The target is an iron chaperone from Enterococcus.

Target sequence: MDAYLHAQPLARQEILTKVRQLIRQGAPEAIEKISYGMPTFWQGENVVHFANFKHHLGFYPTPEAISHFANQLTDYKTSKGAVQFPYSQAIPYELIGDITRWKVAQMEKK

Starting nanobody, numbered sequentially along its chain: EVQLVESGGGLVQAGGSLRLSCVASGITFDDALMAWYRQPPGNERDWVATIAGGSTILADSVKGRFTVSRDNAKNTLYLQMNSLEPEDTATYYCWDFEDQIWGQGTLVTVSS

The two are predicted to dock like this:
Amino acid sequence: MDAYLHAQPLARQEILTKVRQLIRQGAPEAIEKISYGMPTFWQGENVVHFANFKHHLGFYPTPEAISHFANQLTDYKTSKGAVQFPYSQAIPYELIGDITRWKVAQMEKK
Amino acid sequence: EVQLVESGGGLVQAGGSLRLSCVASGITFDDALMAWYRQPPGNERDWVATIAGGSTILADSVKGRFTVSRDNAKNTLYLQMNSLEPEDTATYYCWDFEDQIWGQGTLVTVSS
Repeated sequence: MDAYLHAQPLARQEILTKVRQLIRQGAPEAIEKISYGMPTFWQGENVVHFANFKHHLGFYPTPEAISHFANQLTDYKTSKGAVQFPYSQAIPYELIGDITRWKVAQMEKK
Repeated sequence: EVQLVESGGGLVQAGGSLRLSCVASGITFDDALMAWYRQPPGNERDWVATIAGGSTILADSVKGRFTVSRDNAKNTLYLQMNSLEPEDTATYYCWDFEDQIWGQGTLVTVSS
């Protein structure tokens, strides 16, 4: 995780560090690792991933989270298990935290 | 039904080039996170490259030698491999993150 963040452009490192912190707060028992070339939070299974791209933050909380939060994601480009948060807009840190907490709650119901 | 089929593997001499293809069916391919992995003989599966939303990430071991791209009209993911070395010998897999499926793999053998 640290090596990934340090390798990113300096202009992006502050945003990515804050995203990491908010996901860690929402998934406090998850471990940090790299999967698919992306920062990953894992708690018995993958919780969420994120990655820096040139013009957007990629956030990958799995398909069930995208479906559950669909009404709050209408302003963003989404796919089955992904959402793009453009850097041209404010990054929705609170929403990232909410999605992460919801994902952990679903996993703990098992 | 989602399926991924890799092709384009074969035997090539060191310094040579190959282009691998991964054809996807039964999915919406646009902007999907896709990846290439490889499994050297007797070793674990290693990440090679990721493509998402028109952007790409390459493993350091292949950066500058490999390029990943996609053709959304053909539902096809490509891996262009140049300056191949014997350590690139592996079975190459494409992977669809959103559906969590692997292809069957295509073998690449690089001879010295």

All structures and binding outcomes here are computed predictions, and none comes from an assay.

What does T50R+S55R+D99E do to the starting nanobody? The binder has no reliable pose, so its Thr50, Ser55 and Asp99 have no known partners. The variant ranks worse, and the start remains the reference. It finds no dependable placement either, leaving no contacts to explain the result.

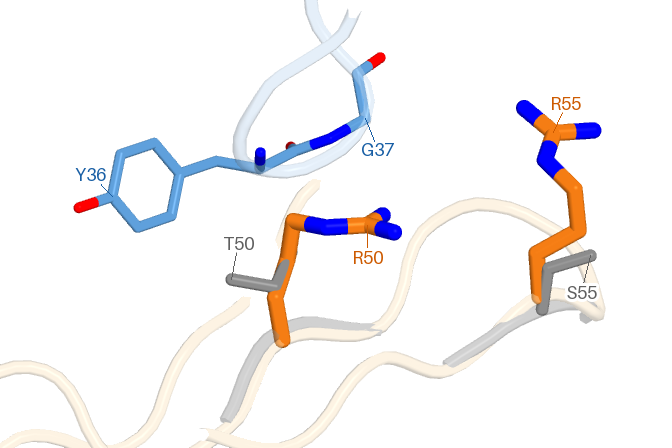
T50R and S55R near target Tyr36 and Gly37, with the old binder laid onto the new pose, old side chains gray, new ones orange and target residues blue. Only one of the repeated predictions is pictured each time, with dashes for its possible hydrogen bonds; the text counts only contacts that most of the models share.

How does D31S+G53D+S55H fare? Again, the original residues have no defined contacts. This round comes out far ahead in the prediction and becomes the reference. A pose emerges in which the binder's Asp53 hydrogen-bonds to target Tyr60 and Gln84, and its His55 rests against target Phe53. Ser31 has no steady partner, so the CDR2 mutations probably provide the anchor, though neither is tested alone.

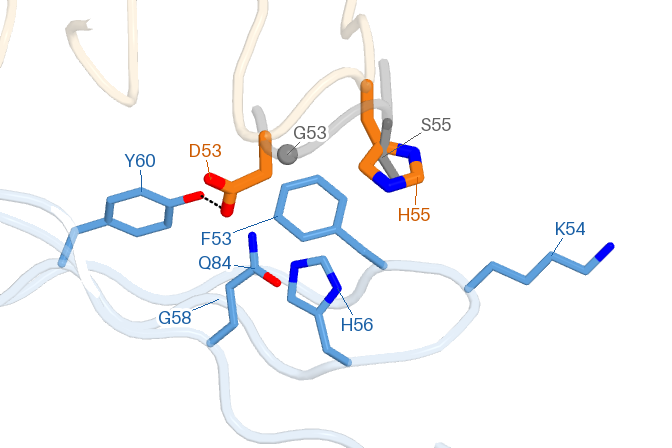
G53D and S55H with target Phe53, His56, Tyr60 and Gln84.

What about A32N+I57F+E98Y? In the binder, Ala32 grazes target Tyr60, Ser79 and Ala82, Ile57 lies on target Met38, and Glu98 hydrogen-bonds to target Ser79 and the Gly81 backbone. The combination ranks far worse. Asn32 takes over the bond to Ser79, Phe57 adds target Phe53, and Tyr98 reaches target Thr62 and Pro63. However, binder Leu33 leaves target Tyr36 and binder Phe97 leaves Tyr60, suggesting that the added bulk unseats neighbors.

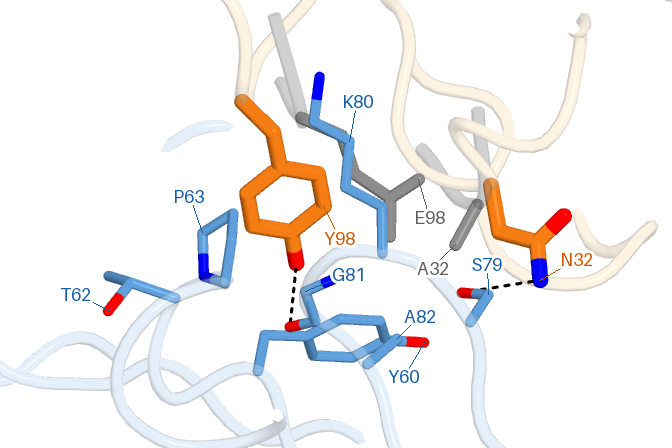
E98Y and A32N with target Tyr60, Thr62, Pro63, Ser79 and Gly81.

Where does A52T+D53N+W95S lead? The binder's Ala52 brushes target Met38, Phe53 and Tyr60, its Asp53 bonds to Tyr60 and Gln84, and its Trp95 both packs against and hydrogen-bonds to target Tyr36. The prediction puts this variant far behind. Thr52 makes only glancing contact, Asn53 loses the hydrogen bonds, and Ser95 keeps the bond to Tyr36 without the packing. Losing the carboxylate and the broad indole ring could both be costly.

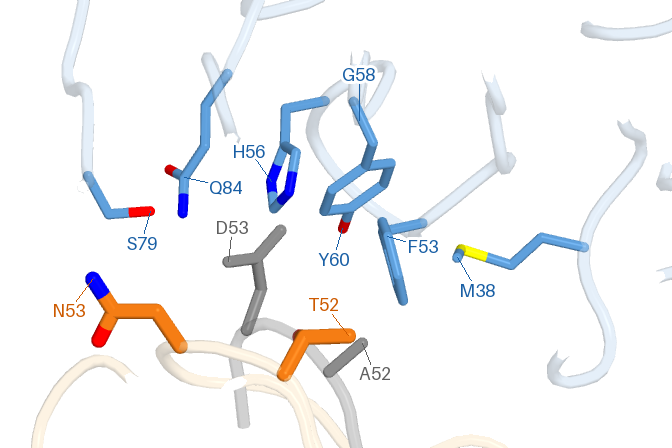
D53N and A52T with target Met38, Phe53, Tyr60 and Gln84.

What happens with A52I+D53L+D99V? Besides lightly touching Ala52 and hydrogen-bonding Asp53, this replaces binder Asp99, which forms a salt bridge with target Lys80. It ranks far worse than the reference. Ile52 fits against target Met38, Phe53 and Tyr60, and Leu53 against target Ala82 and Gln84, but Val99 has no lasting partner. The extra nonpolar contact apparently cannot repay the lost polar bonds.

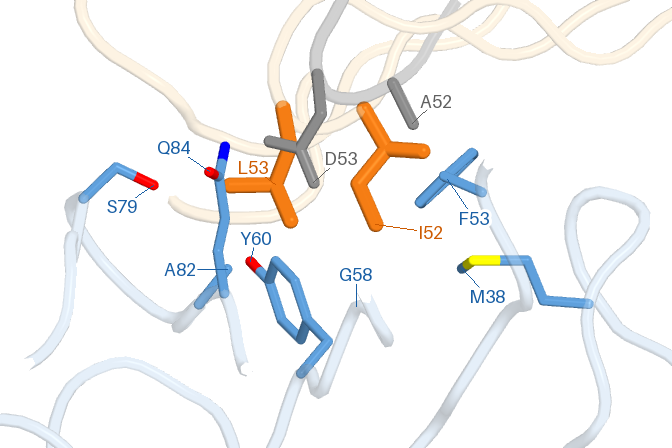
D53L and A52I with target Met38, Phe53, Tyr60, Ala82 and Gln84.

How does the design respond to A32V+A52Y+I57T+F97H? The binder's two alanines touch the target lightly, Ile57 meets target Met38, and Phe97 lies among target Tyr36, His49, Tyr60 and Thr62. The result comes out far behind in the prediction. No trustworthy pose remains. Tyr52 may be too large for its place, but any of the mutations could contribute.

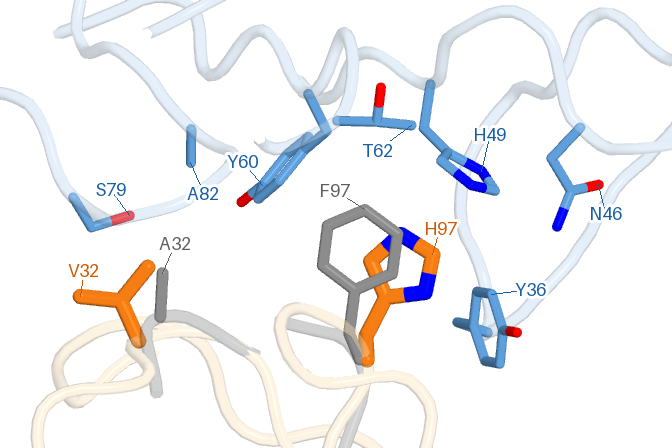
F97H and A32V with target Tyr36, His49, Tyr60, Thr62 and Ser79.

And A32E+T50Y+E98L+D99Q? Binder Ala32 is barely engaged, whereas Thr50 packs against target Tyr36 and bonds to its backbone. Binder Glu98 and Asp99 hold the target's Ser79 to Gly81 stretch. This set ranks far worse, with no reliable placement. Removing polar anchors from separate parts of the site is a plausible cause.

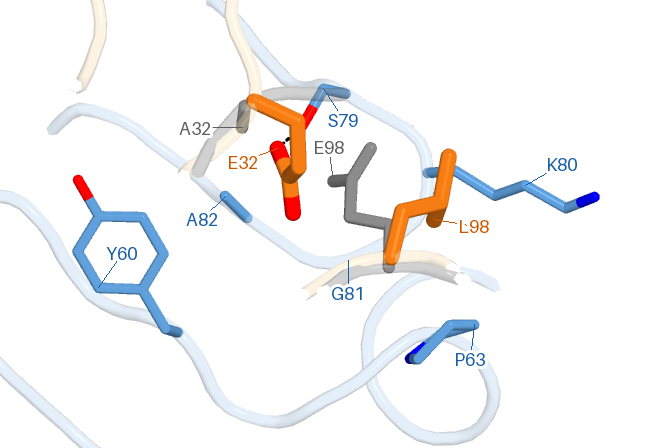
E98L and A32E with target Tyr60, Ser79, Lys80 and Gly81.

What comes of I57F+F97A+E98Y+Q100K? Binder Ile57 touches target Met38, Phe97 spans target Tyr36, His49, Tyr60 and Thr62, Glu98 bonds to target Ser79 and Gly81, and Gln100 has no steady partner. The variant comes out far ahead in the prediction and is the new reference.

Phe57 now covers target Gly37, Met38 and Phe53, while Ala97 touches only Tyr36. Tyr98 lies against target Thr62 and Pro63 and keeps the Gly81 backbone bond. Lys100 forms a salt bridge with target Glu45, and binder Asp30 gains one with target Lys80. Since I57F and E98Y fared poorly alongside A32N, context seems to matter: shrinking residue 97 may let the new rings settle, and the added charge pairing may help.

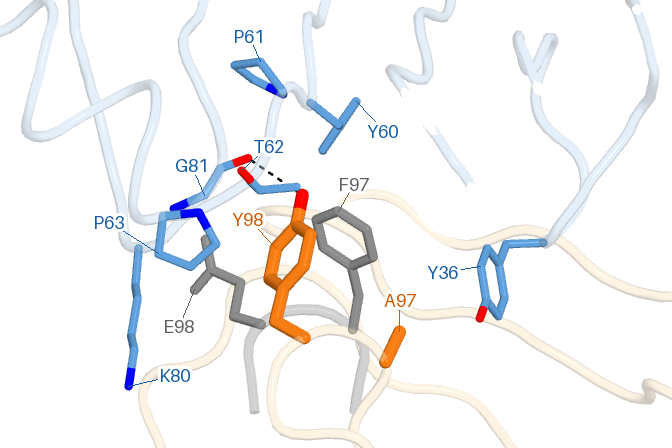
E98Y and F97A with target Tyr36, Tyr60, Thr62, Pro63 and Gly81.

What is the effect of A32N+A52V? Binder Ala32 now makes a backbone-to-backbone hydrogen bond with target Lys80, and binder Ala52 touches target Met38 and Tyr60, bonding to the latter through its backbone. The pair ranks better and is carried forward. Asn32 hydrogen-bonds to Lys80 and Val52 packs against Tyr60, while binder Asp30 loses its salt bridge. These contacts do not clearly explain the gain, but they show that Asn32 can be accommodated in this setting.

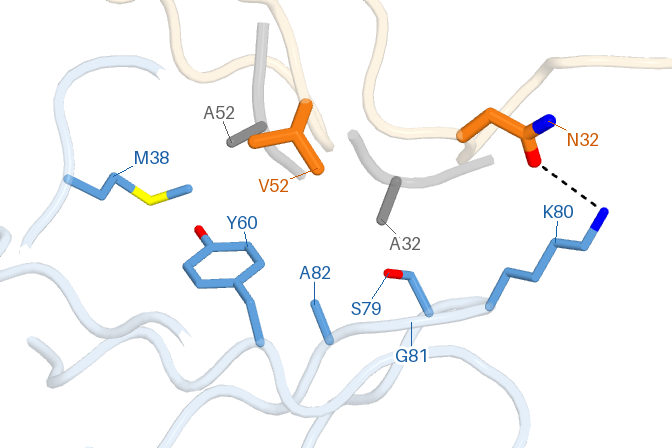
A32N and A52V with target Met38, Tyr60 and Lys80.

How does V52P+Y98F compare? The binder's Val52 rests on target Tyr60, and its Tyr98 on target Pro63, Lys80 and Gly81. In the prediction, the pair falls far behind. Pro52 and Phe98 keep broadly similar packing, but binder Asn32 and Asp53 lose their bonds to target Lys80 and Ser79, although other polar contacts appear. Proline may distort CDR2, or the tyrosine hydroxyl may matter.

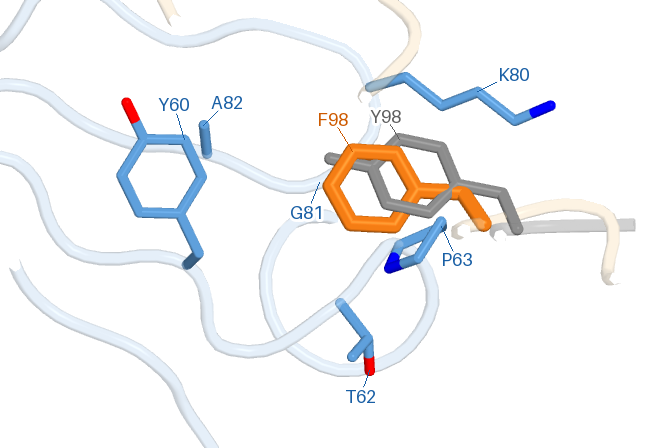
Y98F with target Thr62, Pro63, Lys80 and Gly81.

What follows from V52F+H55M+A97L+Y98M? These binder residues meet, respectively, target Tyr60, Phe53, Tyr36 and the patch around Pro63 and Gly81. The variant ranks far worse and has no dependable pose. Enlarging residues 52 and 97 while replacing rings with flexible methionines probably spoils the fit.

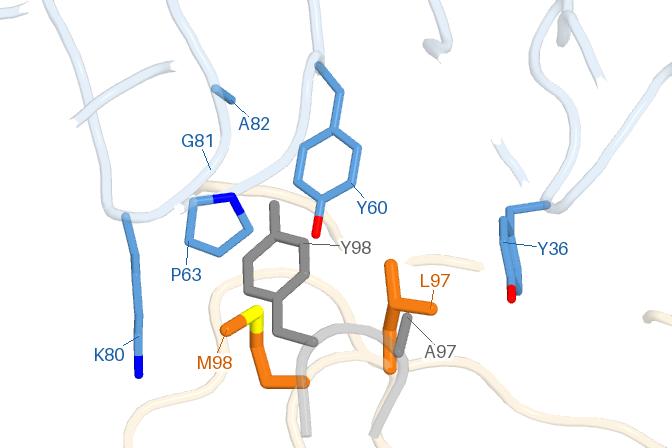
Y98M and A97L with target Tyr36, Pro63, Lys80 and Gly81.

What does L33E+T50V change? Both binder residues lie against target Tyr36, and Thr50 also bonds to its backbone. This round comes out far behind in the prediction. Glu33 and Val50 still touch Tyr36, but valine has no hydroxyl to make that bond, and binder Trp47, Phe57 and Trp95 lose packing at target Tyr36 or Gly37. A charge may also be unwelcome in this largely nonpolar cluster.

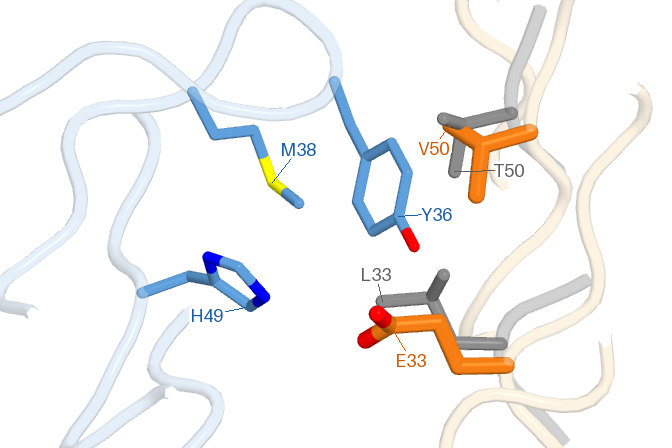
L33E and T50V with target Tyr36, Met38 and His49.

Where does L33V+A35I+D53N land? Binder Leu33 and Ala35 flank target Tyr36, and binder Asp53 now hydrogen-bonds to target Ser79. It ranks far worse. The shorter Val33 leaves Tyr36, and although Ile35 touches that residue, binder Trp95 stops packing against it, perhaps crowded out. Asn53 again fails to keep the hydrogen bonding of aspartate.

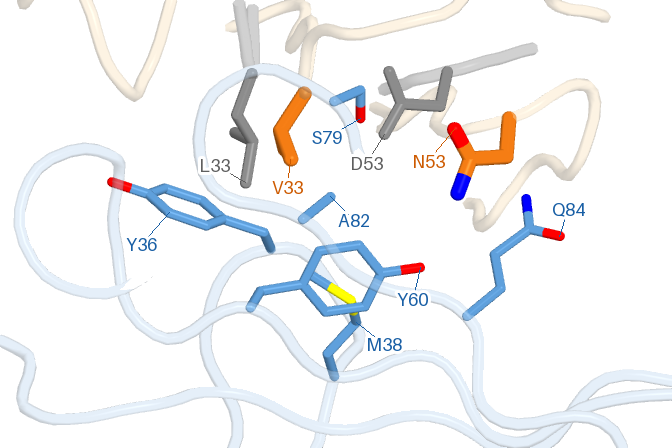
D53N and L33V with target Tyr36, Met38, Ser79 and Gln84.

How about F57M+W95L+K100Y? The binder's Phe57 covers target Gly37, Met38 and Phe53, Trp95 holds target Tyr36, and Lys100 pairs with target Glu45. The prediction leaves this variant far behind the reference. Met57 retains only Met38, Leu95 packs without a hydrogen bond, and Tyr100 gives up the salt bridge for a slight touch on Tyr36. Each loss could contribute.

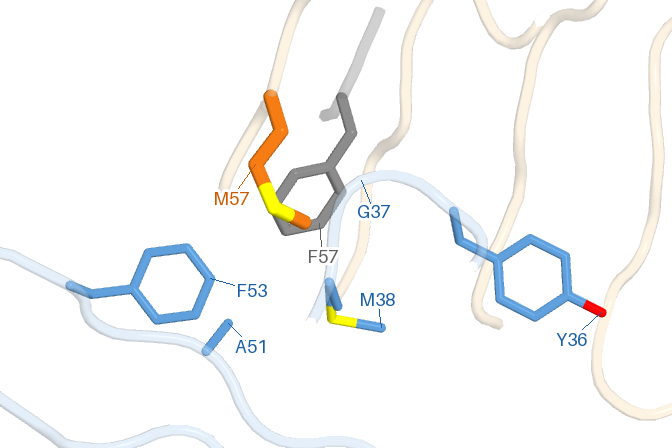
F57M with target Gly37, Met38 and Phe53.

What results from F29I+D53E+G54D? Binder Phe29 and Gly54 have no steady target partners, while Asp53 bonds to target Ser79. The variant ranks better and takes over as the reference. Glu53 keeps that bond and adds packing against Ser79, though binder Asn32 loses its bond to target Lys80. The longer acid may reach more comfortably, but Ile29 and Asp54, still without steady contacts, could act through loop shape or charge.

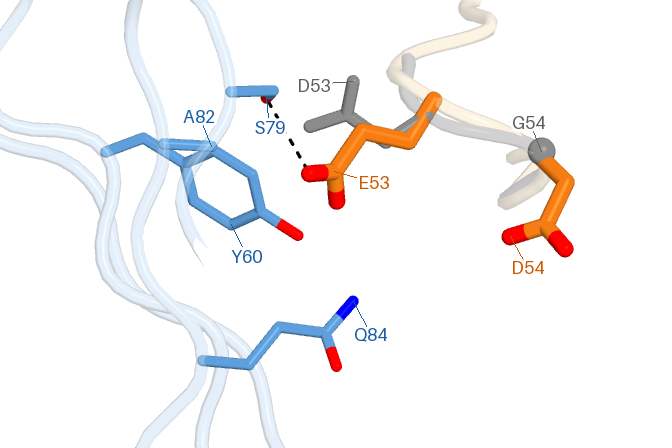
D53E and G54D with target Tyr60, Ser79, Ala82 and Gln84.

What does L33Y+V52F+F57Y bring? Binder Leu33 contacts target Tyr36, Val52 contacts target Tyr60, and Phe57 spans target Gly37, Met38 and Phe53. The design ranks far worse, and its pose becomes uncertain. Every mutation adds bulk, so crowding is likely. Each variant with an aromatic residue at position 52 has lost its pose, although always with other mutations present.

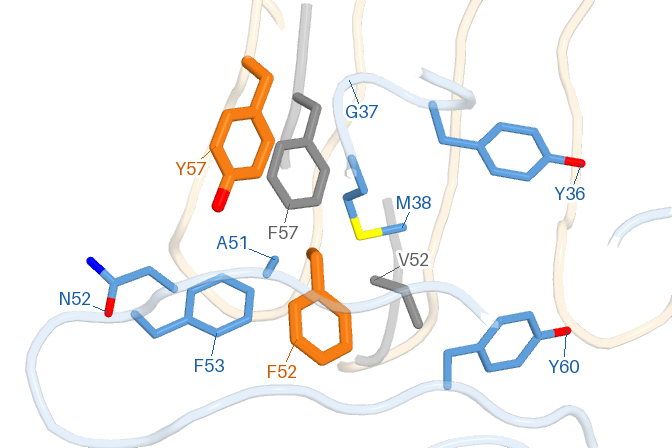
F57Y and V52F with target Gly37, Met38, Phe53 and Tyr60.

How does N32D+L33P+E53D+Y98F turn out? In the binder, Asn32 skims target Lys80, Leu33 meets target Tyr36, Glu53 bonds to target Ser79, and Tyr98 lies on target Pro63, Lys80 and Gly81. The combination comes out far behind in the prediction. Asp32 gains a salt bridge with Lys80, and Pro33 and Phe98 still pack, but Asp53 no longer holds Ser79. Binder Phe57 also slips off target Gly37 and Met38, and Trp95 loses its bond to Tyr36. The new charge pair seems unable to offset this wider loosening.

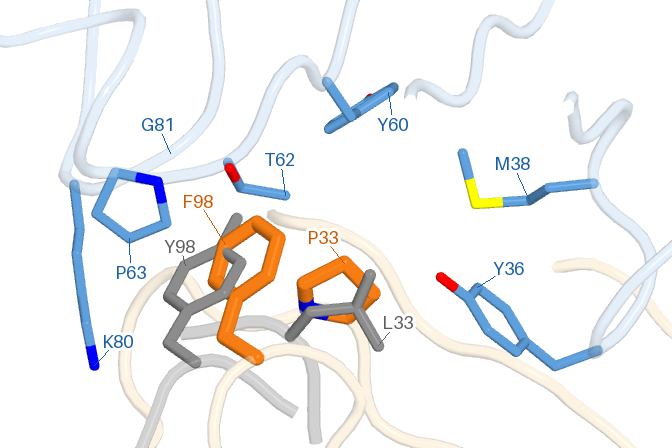
Y98F and L33P with target Tyr36, Thr62, Pro63 and Gly81.

What happens under F57I+Y98H? Binder Phe57 sits on target Gly37, Met38 and Phe53, and binder Tyr98 on target Pro63, Lys80 and Gly81. The pair ranks far worse. Ile57 loses Phe53, and His98 keeps only Pro63. The smaller side chains apparently cannot span these patches.

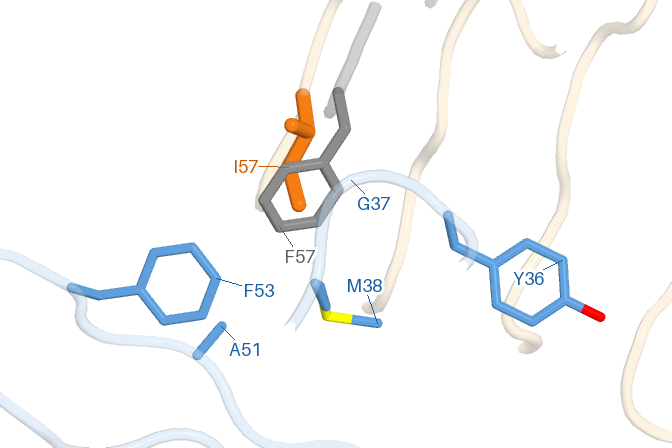
F57I with target Gly37, Met38 and Phe53.

What about H55Y+F57L+Y98L? Binder His55 leans on target Phe53, while Phe57 and Tyr98 cover the same patches as before. This variant comes out far behind in the prediction. Tyr55 adds target His56, but Leu57 loses target Gly37 and Leu98 retains only target Lys80. Leucine seems a poor substitute for broad, flat rings here.

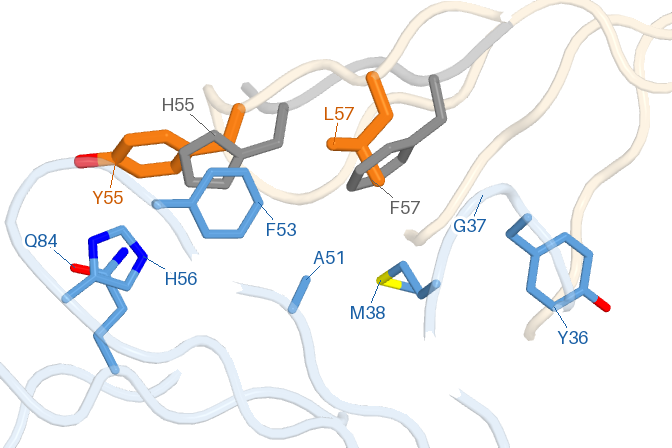
F57L and H55Y with target Gly37, Met38, Phe53 and His56.

The best design overall comes from the F29I+D53E+G54D round. It ranks far better than the start and has a confidently predicted interface.

Its sequence: EVQLVESGGGLVQAGGSLRLSCVASGITIDSNLMAWYRQPPGNERDWVATIVEDHTFLADSVKGRFTVSRDNAKNTLYLQMNSLEPEDTATYYCWDAYDKIWGQGTLVTVSS

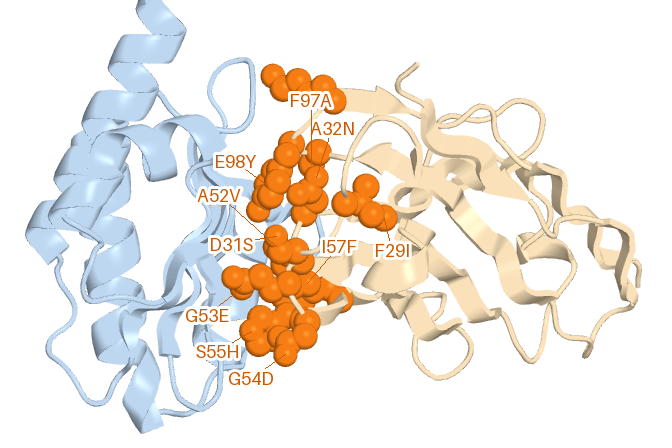
The whole final complex, with the target pale blue, the binder pale orange and side chains that differ from the start as orange spheres.

What, then, does this target want from a binder? The predictions favor a close-fitting cluster around target Tyr36, made of binder Leu33, Ala35, Tyr37, Trp47, Thr50, Trp95 and Ala97, with Thr50 and Trp95 supplying hydrogen bonds. With a small residue at 97, they favor phenylalanine at 57 across target Gly37, Met38 and Phe53, and tyrosine at 98 against target Pro63, Lys80 and Gly81. Binder His55 adds packing on target Phe53, and a compact valine at 52 suits target Tyr60.

The favored polar contacts are an acid at binder position 53, glutamate in the best design, bonding to target Ser79, and salt bridges from binder Asp99 to target Lys80 and from binder Lys100 to target Glu45. The predictions argue against aromatic residues at 52, neutral replacements for the acid at 53, prolines at 33 or 52, smaller side chains at 57, 95 or 98, and disturbing the Tyr36 cluster. Every round changes several residues, so these preferences are inferred from combinations and may not hold for each mutation alone.